Recognition of a molybdopterin synthase sulfur carrier subunit by a nanobody

The surface covered by this nanobody was a largely nonpolar patch of strands and loops, with charged residues at its rim and the C-terminal tail along one side. It belonged to the bacterial sulfur carrier subunit of molybdopterin synthase. All structures and binding changes described here were computed from modelled interfaces, and none was measured.

Target sequence: MNHEPISEDIQITVKLFAIFQEILATDEMQITLASGTSVSQIFDRLVSQHPHLEKWRSLTRYAVNLNFAEPQTILKNGDEVALIPPVSGG

Starting nanobody sequence: QVQLQESGGGLVQPGGSLRLSCAASGSDFRIFVTGWYRQVPGKERELVATITSSGETDFADSARGRFTISRGNAKNTVYLQMNNLKPEDTAVYYCWSLYVLGGMSNTWGQGTQVTVSS

This is the structural model for those sequences.
């Protein structure tokens, strides 16, 4: 037993629309995350670059590979994630 | 490419109602989310209501309890029913849709004016 399991990095494509597209100034981005990361944790990376997005974190819904996903959905290498803009004030 | 066409805007007195329609057209597409934004001159655009392909809805606080949103599947049309309208609801209302046609994309309608005159 010479190894502990090592968390492998995964590559995720994030598709951006509406307000997220405007604020982040791009249609998509590539994000490297640890294996076992949930879809909602993508927001940690976004907020690190754009702190004012924090207020949208709990209101944002997600799609993974063209299907709605629960926030706790575990991502896999190569997954495509869409951030679905939240209603304002919600 | 999917195109959105809004209709139903107009002038109404306070306390009145209007029904906005958003019809999506195109070939072999699937709507994922449709929403209504509104914009008052000089202010940022505000997303006031959404409906998902599964029928789940959400509303901004300013609209909750007065507006409803529904989907007519036969024509890929979404309706925003606005009741008990107030002067503060005066804005250009834009339909916005997140759709799948090959990949996922979004699109905007041209906007329809809603004026609530006191």
């Amino acid at each position: 037993m010479n190894h502990e399991p090592i968390s492998e990095d995964i590559q995720i494509t994030v598709k951006l629309f509406a307000i997220f597209q405007e604020i982040l100034a791009t249609d998509e981005m590539q994000i490297t995350l640890a294996s076992g990361t949930s879809v909602s944790q993508i927001f940690d990376r976004l907020v690190s670059q754009h702190p004012h997005l924090e207020k949208w974190r709990s209101l944002t819904r997600y799609a993974v590979n063209l299907n709605f996903a629960e926030p706790q959905t575990i991502l896999k290498n190569g997954d495509e994630v869409a951030l679905i803009p939240p209603v304002s004030g919600g | 490419q999917v195109q959105l066409q809004e209709s139903g805007g107009g002038l109404v007195q306070p306390g009145g109602s209007l029904r906005l329609s958003c019809a999506a057209s195109g070939s072999d597409f699937r709507i994922f989310v449709t929403g209504w934004y509104r914009q008052v001159p000089g202010k940022e655009r505000e997303l006031v209501a959404t409906i998902t392909s599964s029928g789940e809805t959400d509303f901004a606080d300013s609209a909750r309890g007065r507006f409803t949103i529904s989907r007519g599947n036969a024509k890929n049309t979404v309706y925003l029913q606005m009741n008990n309208l107030k002067p503060e609801d005066t804005a250009v209302y834009y339909c916005w849709s997140l759709y799948v046609l090959g990949g996922m994309s979004n699109t905007w309608g041209q906007g329809t004016q809603v004026t609530v005159s006191s």

Residues are numbered sequentially along each chain, without an antibody numbering scheme. At the start, the binder's CDR1 laid F32 against target A63, L66, N67, F68 and I84. Its CDR3 covered target F17, A18, L66 and P85, while CDR2 and the framework met the tail from P85 to S88. Each mutant was made from the running best and compared with it.

L98I/S105H: predicted binding improved over the starting design. In CDR3, I98 rested on target F17 as the leucine had, and H105, like the serine, only grazed that ring. Binder M104 lost its contact with F17. These contacts did not explain the gain or single out either change, and both were carried forward in the new running best.

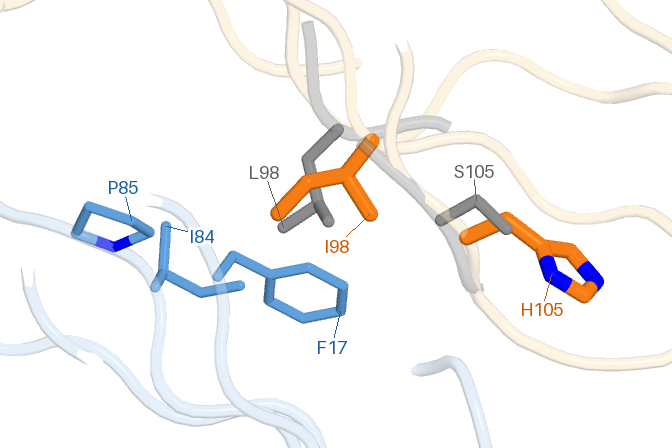
L98I/S105H near target F17, I84 and P85, with old side chains in gray, new ones in orange and target residues in blue. Only one of the repeated predictions is pictured each time, with dashes for its possible hydrogen bonds; only those that persist from model to model count as bonds in the text.

As a result of I98Y, much predicted affinity was lost. Isoleucine had sat against target F17, whereas the tyrosine mutant could not be placed reliably on the target. A long, rigid ring with a polar tip may have fitted this nonpolar site poorly.

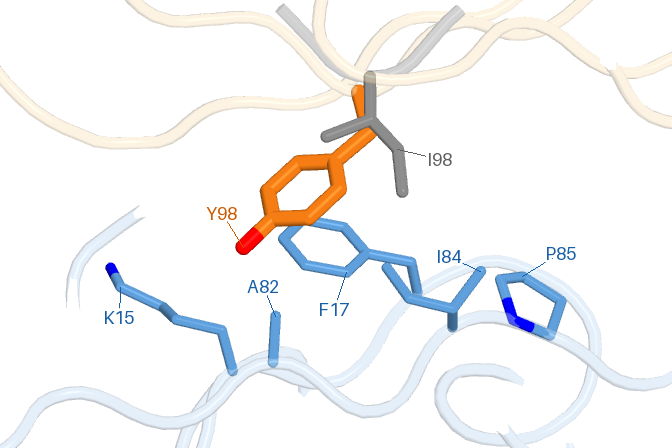
I98Y near target F17, I84 and P85.

With F59G/W96Y, the modelled hold on the target loosened greatly. Position 59 in CDR2 only brushed target V87, before and after. In CDR3, Y96 gave up the tryptophan's contacts with target A18 and P85 and turned to F17, which binder M104 also touched. Losing the broad indole was a plausible cause, although the glycine might also have made the backbone too flexible.

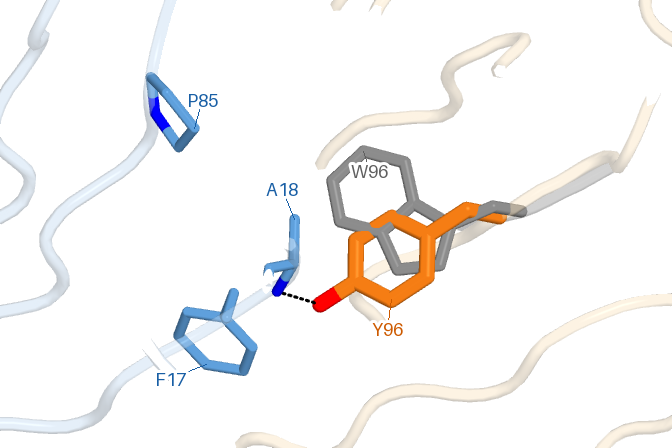
W96Y near target F17, A18 and P85.

After M104F, the binder was predicted to hold on far more loosely than the running best. The phenylalanine kept the methionine's contacts with target L66 and A82, reached E80 and made a backbone hydrogen bond to K15. Binder W96, however, lost target A18, suggesting that the stiff ring was accommodated at a cost elsewhere in CDR3.

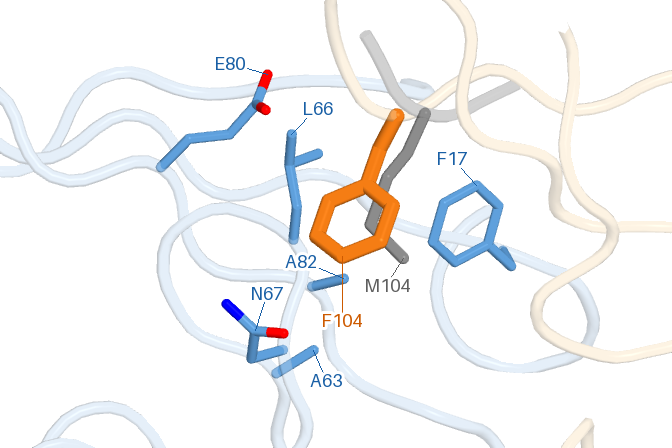
M104F near target L66, E80 and A82.

G103Y probably impaired binding severely, according to the model. The CDR3 glycine had scarcely touched target L66, and the mutant had no dependable bound arrangement. The loop may have needed glycine's small size or its backbone freedom.

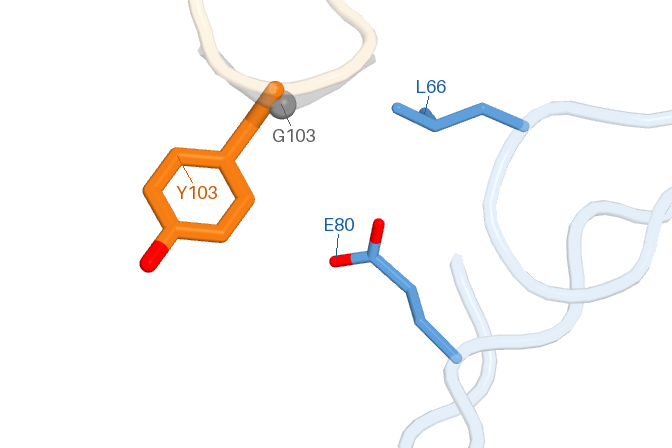
G103Y laid onto the earlier design's pose, near target L66 and E80.

Introducing V100E was expected to lower binding sharply. This CDR3 valine had leaned on target L66, and with glutamate the model settled on no convincing complex. A charge is costly to strip of water, and a leucine would have offered nothing in return.

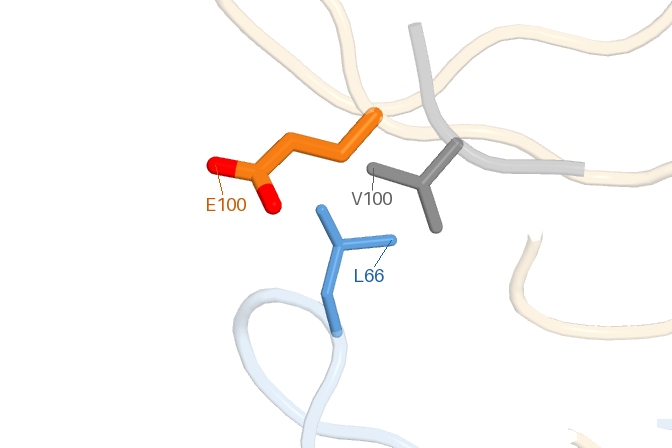
V100E beside target L66.

M104Q: computed binding deteriorated badly against the running best. The methionine's contacts with target L66 and A82 gave way to an uncertain placement of the binder. Glutamine is similar in length and flexibility, so its polar amide was the likely liability.

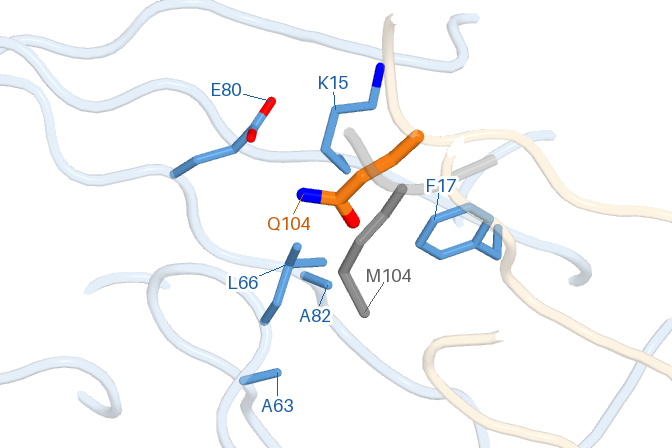
M104Q near target A63, L66 and A82.

As a result of N106W, predicted affinity fell steeply. The CDR3 asparagine had lain against target F17, but no trustworthy complex emerged with tryptophan. The indole was perhaps too bulky for this spot.

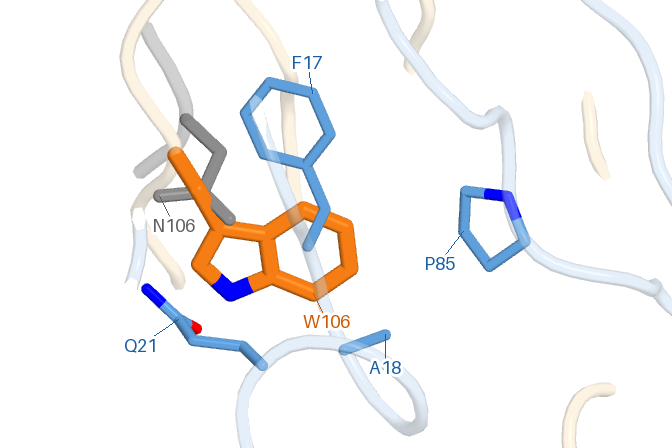
N106W near target F17, A18 and Q21.

With M104W, the computed hold became much weaker. Beyond the methionine's partners, target L66 and A82, the tryptophan touched K15, F17 and A63 and formed a hydrogen bond to E80. These added contacts did not explain the loss. Together with the phenylalanine and glutamine mutants, the result suggested that the site preferred a side chain both nonpolar and pliable.

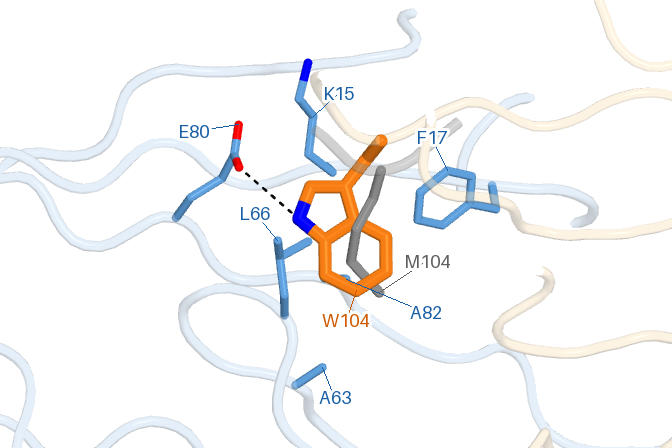
M104W near target K15, F17, L66, E80 and A82.

After F32L, the modelled binder held on far less tightly than the running best. The CDR1 phenylalanine had spanned target A63, L66, N67, F68 and I84, whereas leucine merely skimmed L66 and F68. Binder R30 gained hydrogen bonds to target N67 and the L66 backbone, and M104 reached E80, but these apparently could not replace the ring's broad packing.

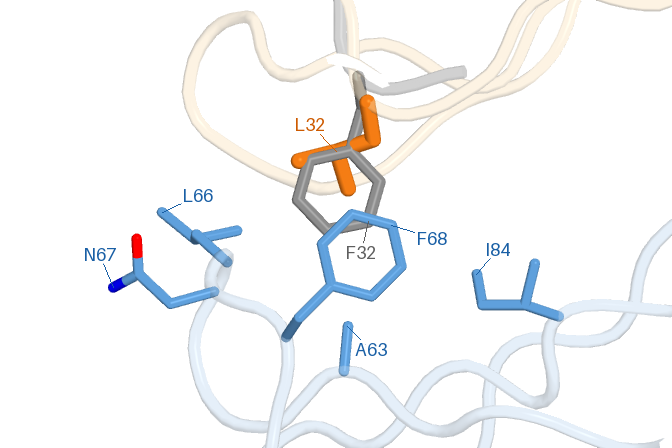
F32L near target A63, L66, N67, F68 and I84.

N106E probably improved binding by a wide margin, as computed. The glutamate kept the contact with target F17 and formed a hydrogen bond to the A18 backbone, which asparagine had made in the starting design but not in the running best. Binder M104 also gained target A63. The extra methylene may have brought the polar tip within easier reach of the backbone, and this mutant became the running best.

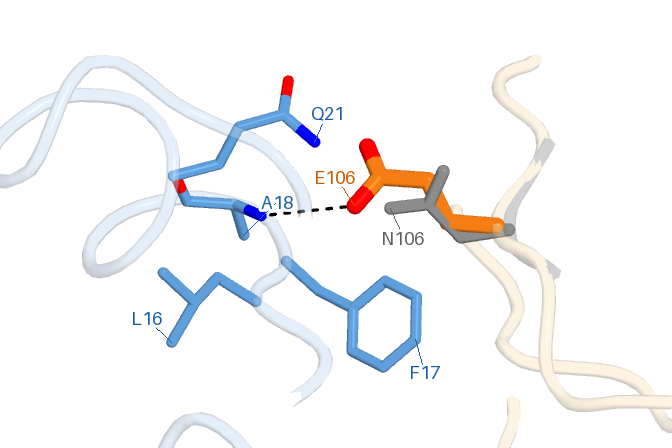
N106E near target L16, F17, A18 and Q21.

Introducing E106Q was predicted to leave binding about as it was. Glutamine preserved both the contact with target F17 and the bond to the A18 backbone, and added a hydrogen bond to Q21. Length and hydrogen bonding therefore seemed to matter more than charge. The running best kept E106.

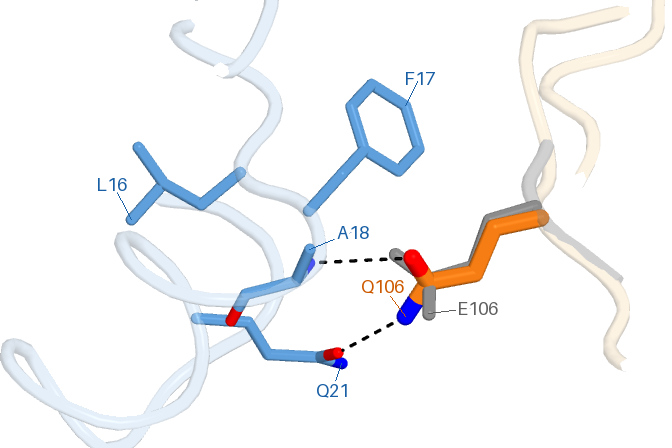
E106Q near target F17, A18 and Q21.

F59W/I98W: modelled binding fell far below that of the running best. W59 lost the faint contact with target V87, while W98 spread from F17 onto I84 and P85, and the binder shifted. Binder Y37 moved from target A18 to V87, F32 left target N67, and the salt bridge from framework R45 to target E22 disappeared. Crowding at position 98 would agree with the tyrosine result, though neither change was tested alone.

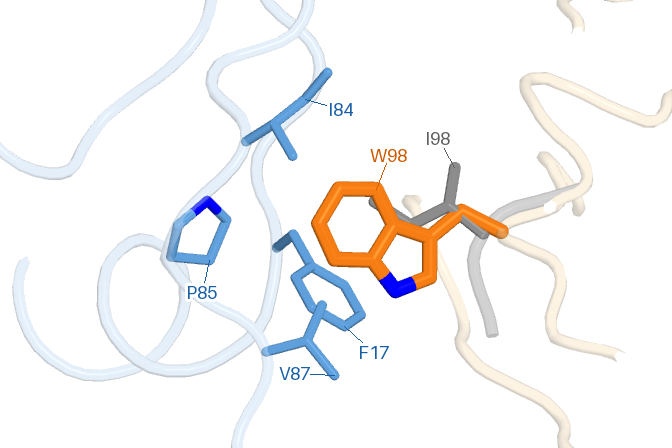
I98W near target F17, I84, P85 and V87.

As a result of E106D, predicted affinity was lost. Aspartate still touched target F17 but missed the A18 backbone. Binder V33 gained target F68, but F32 lost I84, Y37 lost A18 and the R45 salt bridge broke. Since the charge was unchanged, the shorter reach was the likely cause.

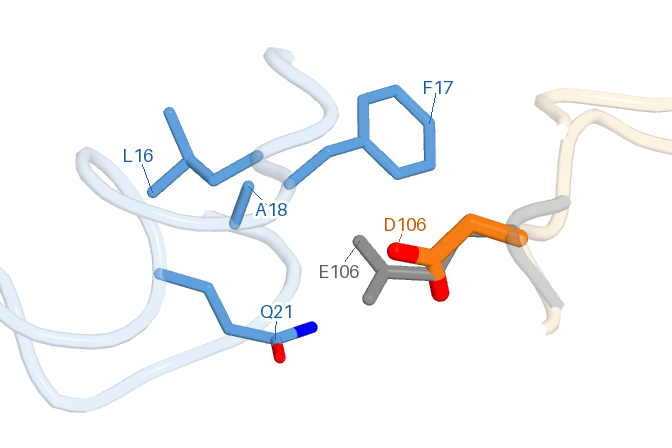
E106D near target F17 and A18.

With F32W/F59Y, the predicted hold slackened considerably. W32 traded target N67 for L66 and A82 and formed a hydrogen bond to the L66 backbone, while Y59 made no lasting contact. In the framework, R45, E46 and L47 lost target E22, S88 and P85, respectively. The larger ring may have unseated the binder, but its effect could not be separated from that of F59Y.

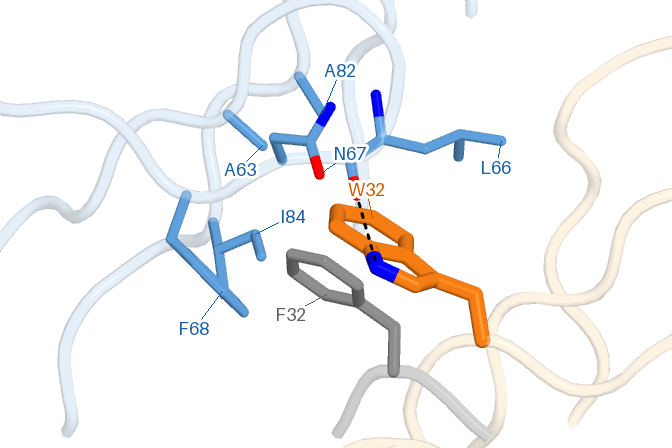
F32W near target A63, L66, F68, A82 and I84.

After I98L/E106M, the binder was expected to hold on much more loosely than the running best. L98 touched target I84 as well as F17. M106 stayed on F17 but lacked the polar tip to bond with the A18 backbone, and framework contacts with target A18, P85 and S88 were lost. The missing hydrogen bond was a plausible contributor, although both changes may have counted.

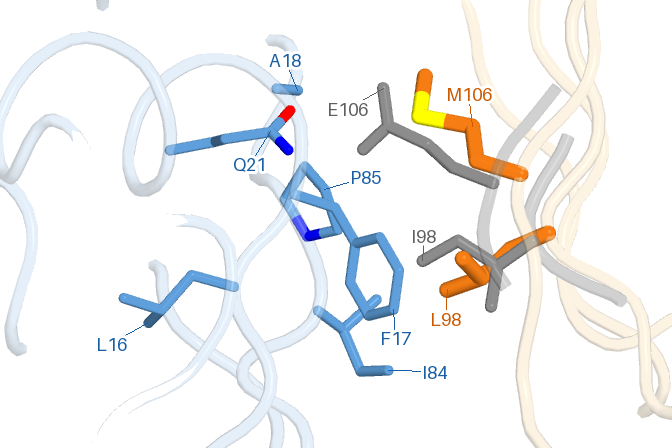
I98L/E106M near target F17, A18 and I84.

T50I/H105I probably impaired binding, by the model's estimate. In CDR2, I50 sat more fully against target V87 than threonine had, while position 105 still only grazed F17. Binder M104 lost its backbone hydrogen bond to target K15, and W108 lost A18. Those losses may have outweighed the new packing, though neither change could be blamed alone.

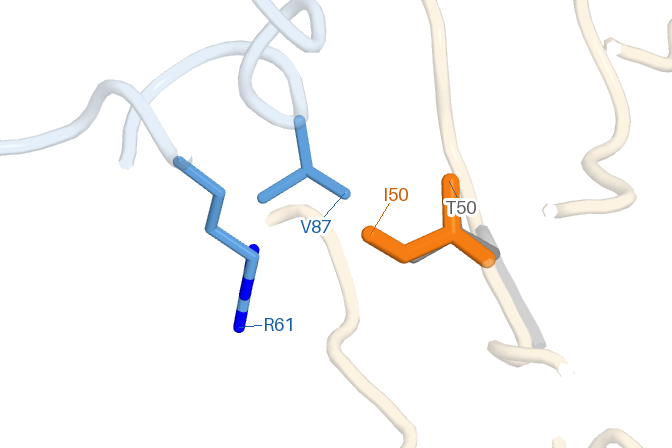
T50I near target R61 and V87.

Introducing R30E/F32R was predicted to lower binding heavily. In CDR1, E30 gave up the arginine's hydrogen bond to the target L66 backbone. R32 bonded to that backbone and to N67 and still touched F68, but left A63 and I84. Framework contacts with target A18, E22 and S88 also went. As with F32L, polar bonds seemed a poor substitute for the ring, although R30E may have shared the blame.

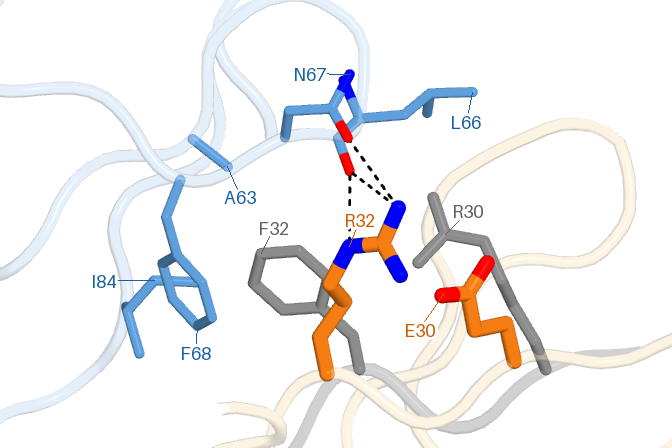
R30E/F32R near target A63, L66, N67, F68 and I84.

T52I/D58Y: computed binding worsened greatly relative to the running best. In CDR2, I52 kept the threonine's contact with target F68, and Y58 added P86 to the aspartate's contact with V87. The framework lost its links from R45 to target E22, E46 to S88 and L47 to P85. Added bulk from either change may have disturbed the seating of the tail.

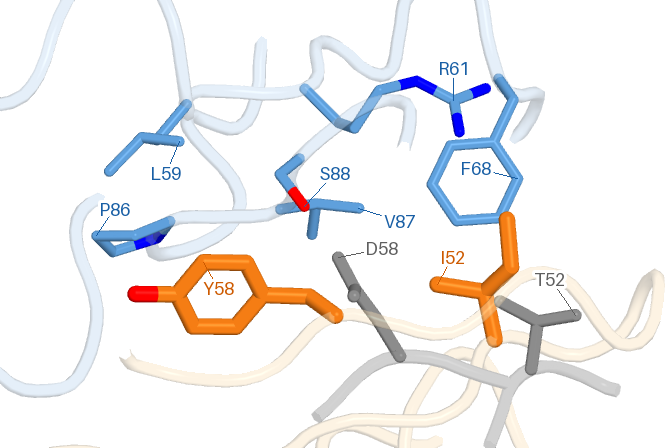
T52I/D58Y near target F68, P86 and V87.

The best design overall carried L98I/S105H/N106E. It was predicted to bind far better than the start, with a confidently modelled interface.

Final nanobody sequence: QVQLQESGGGLVQPGGSLRLSCAASGSDFRIFVTGWYRQVPGKERELVATITSSGETDFADSARGRFTISRGNAKNTVYLQMNNLKPEDTAVYYCWSIYVLGGMHETWGQGTQVTVSS

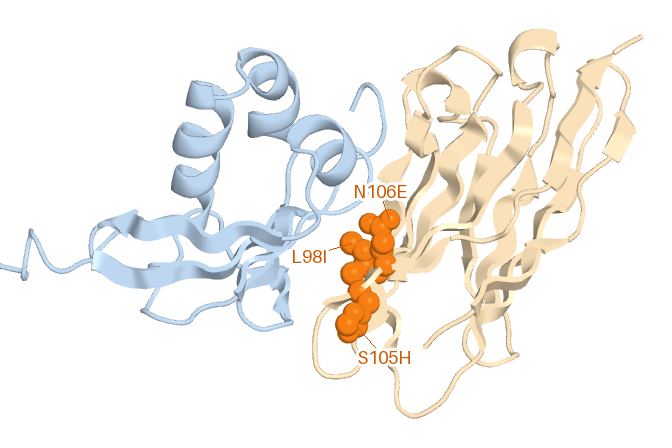
The final complex, with the target in pale blue, the binder in pale orange and side chains that differ from the start as orange spheres.

The predictions favored a binder that covered the target's nonpolar patch with closely sized side chains. These were phenylalanine at 32 against target A63, F68 and I84, isoleucine at 98 against F17, valine at 100 against L66, and flexible methionine at 104 against A63 and L66. Glycine remained preferable at 103, and tryptophan was retained at 96 over target A18 and P85. At 106, the predictions favored glutamate or glutamine, long enough to lie on target F17 and bond to the A18 backbone.

Around this core, the best model kept salt bridges from binder R45 to target E22 and from E56 to R61, along with the backbone pairing of binder L47 with target S88. The predictions disfavored aromatic rings at 98, 103, 104 and 106, glutamate at 100, glutamine at 104, and a shorter side chain at 32 or 106. Extra local contacts were a poor guide to predicted binding, and they often came with a loss of the framework's hold on target A18, E22 or the tail.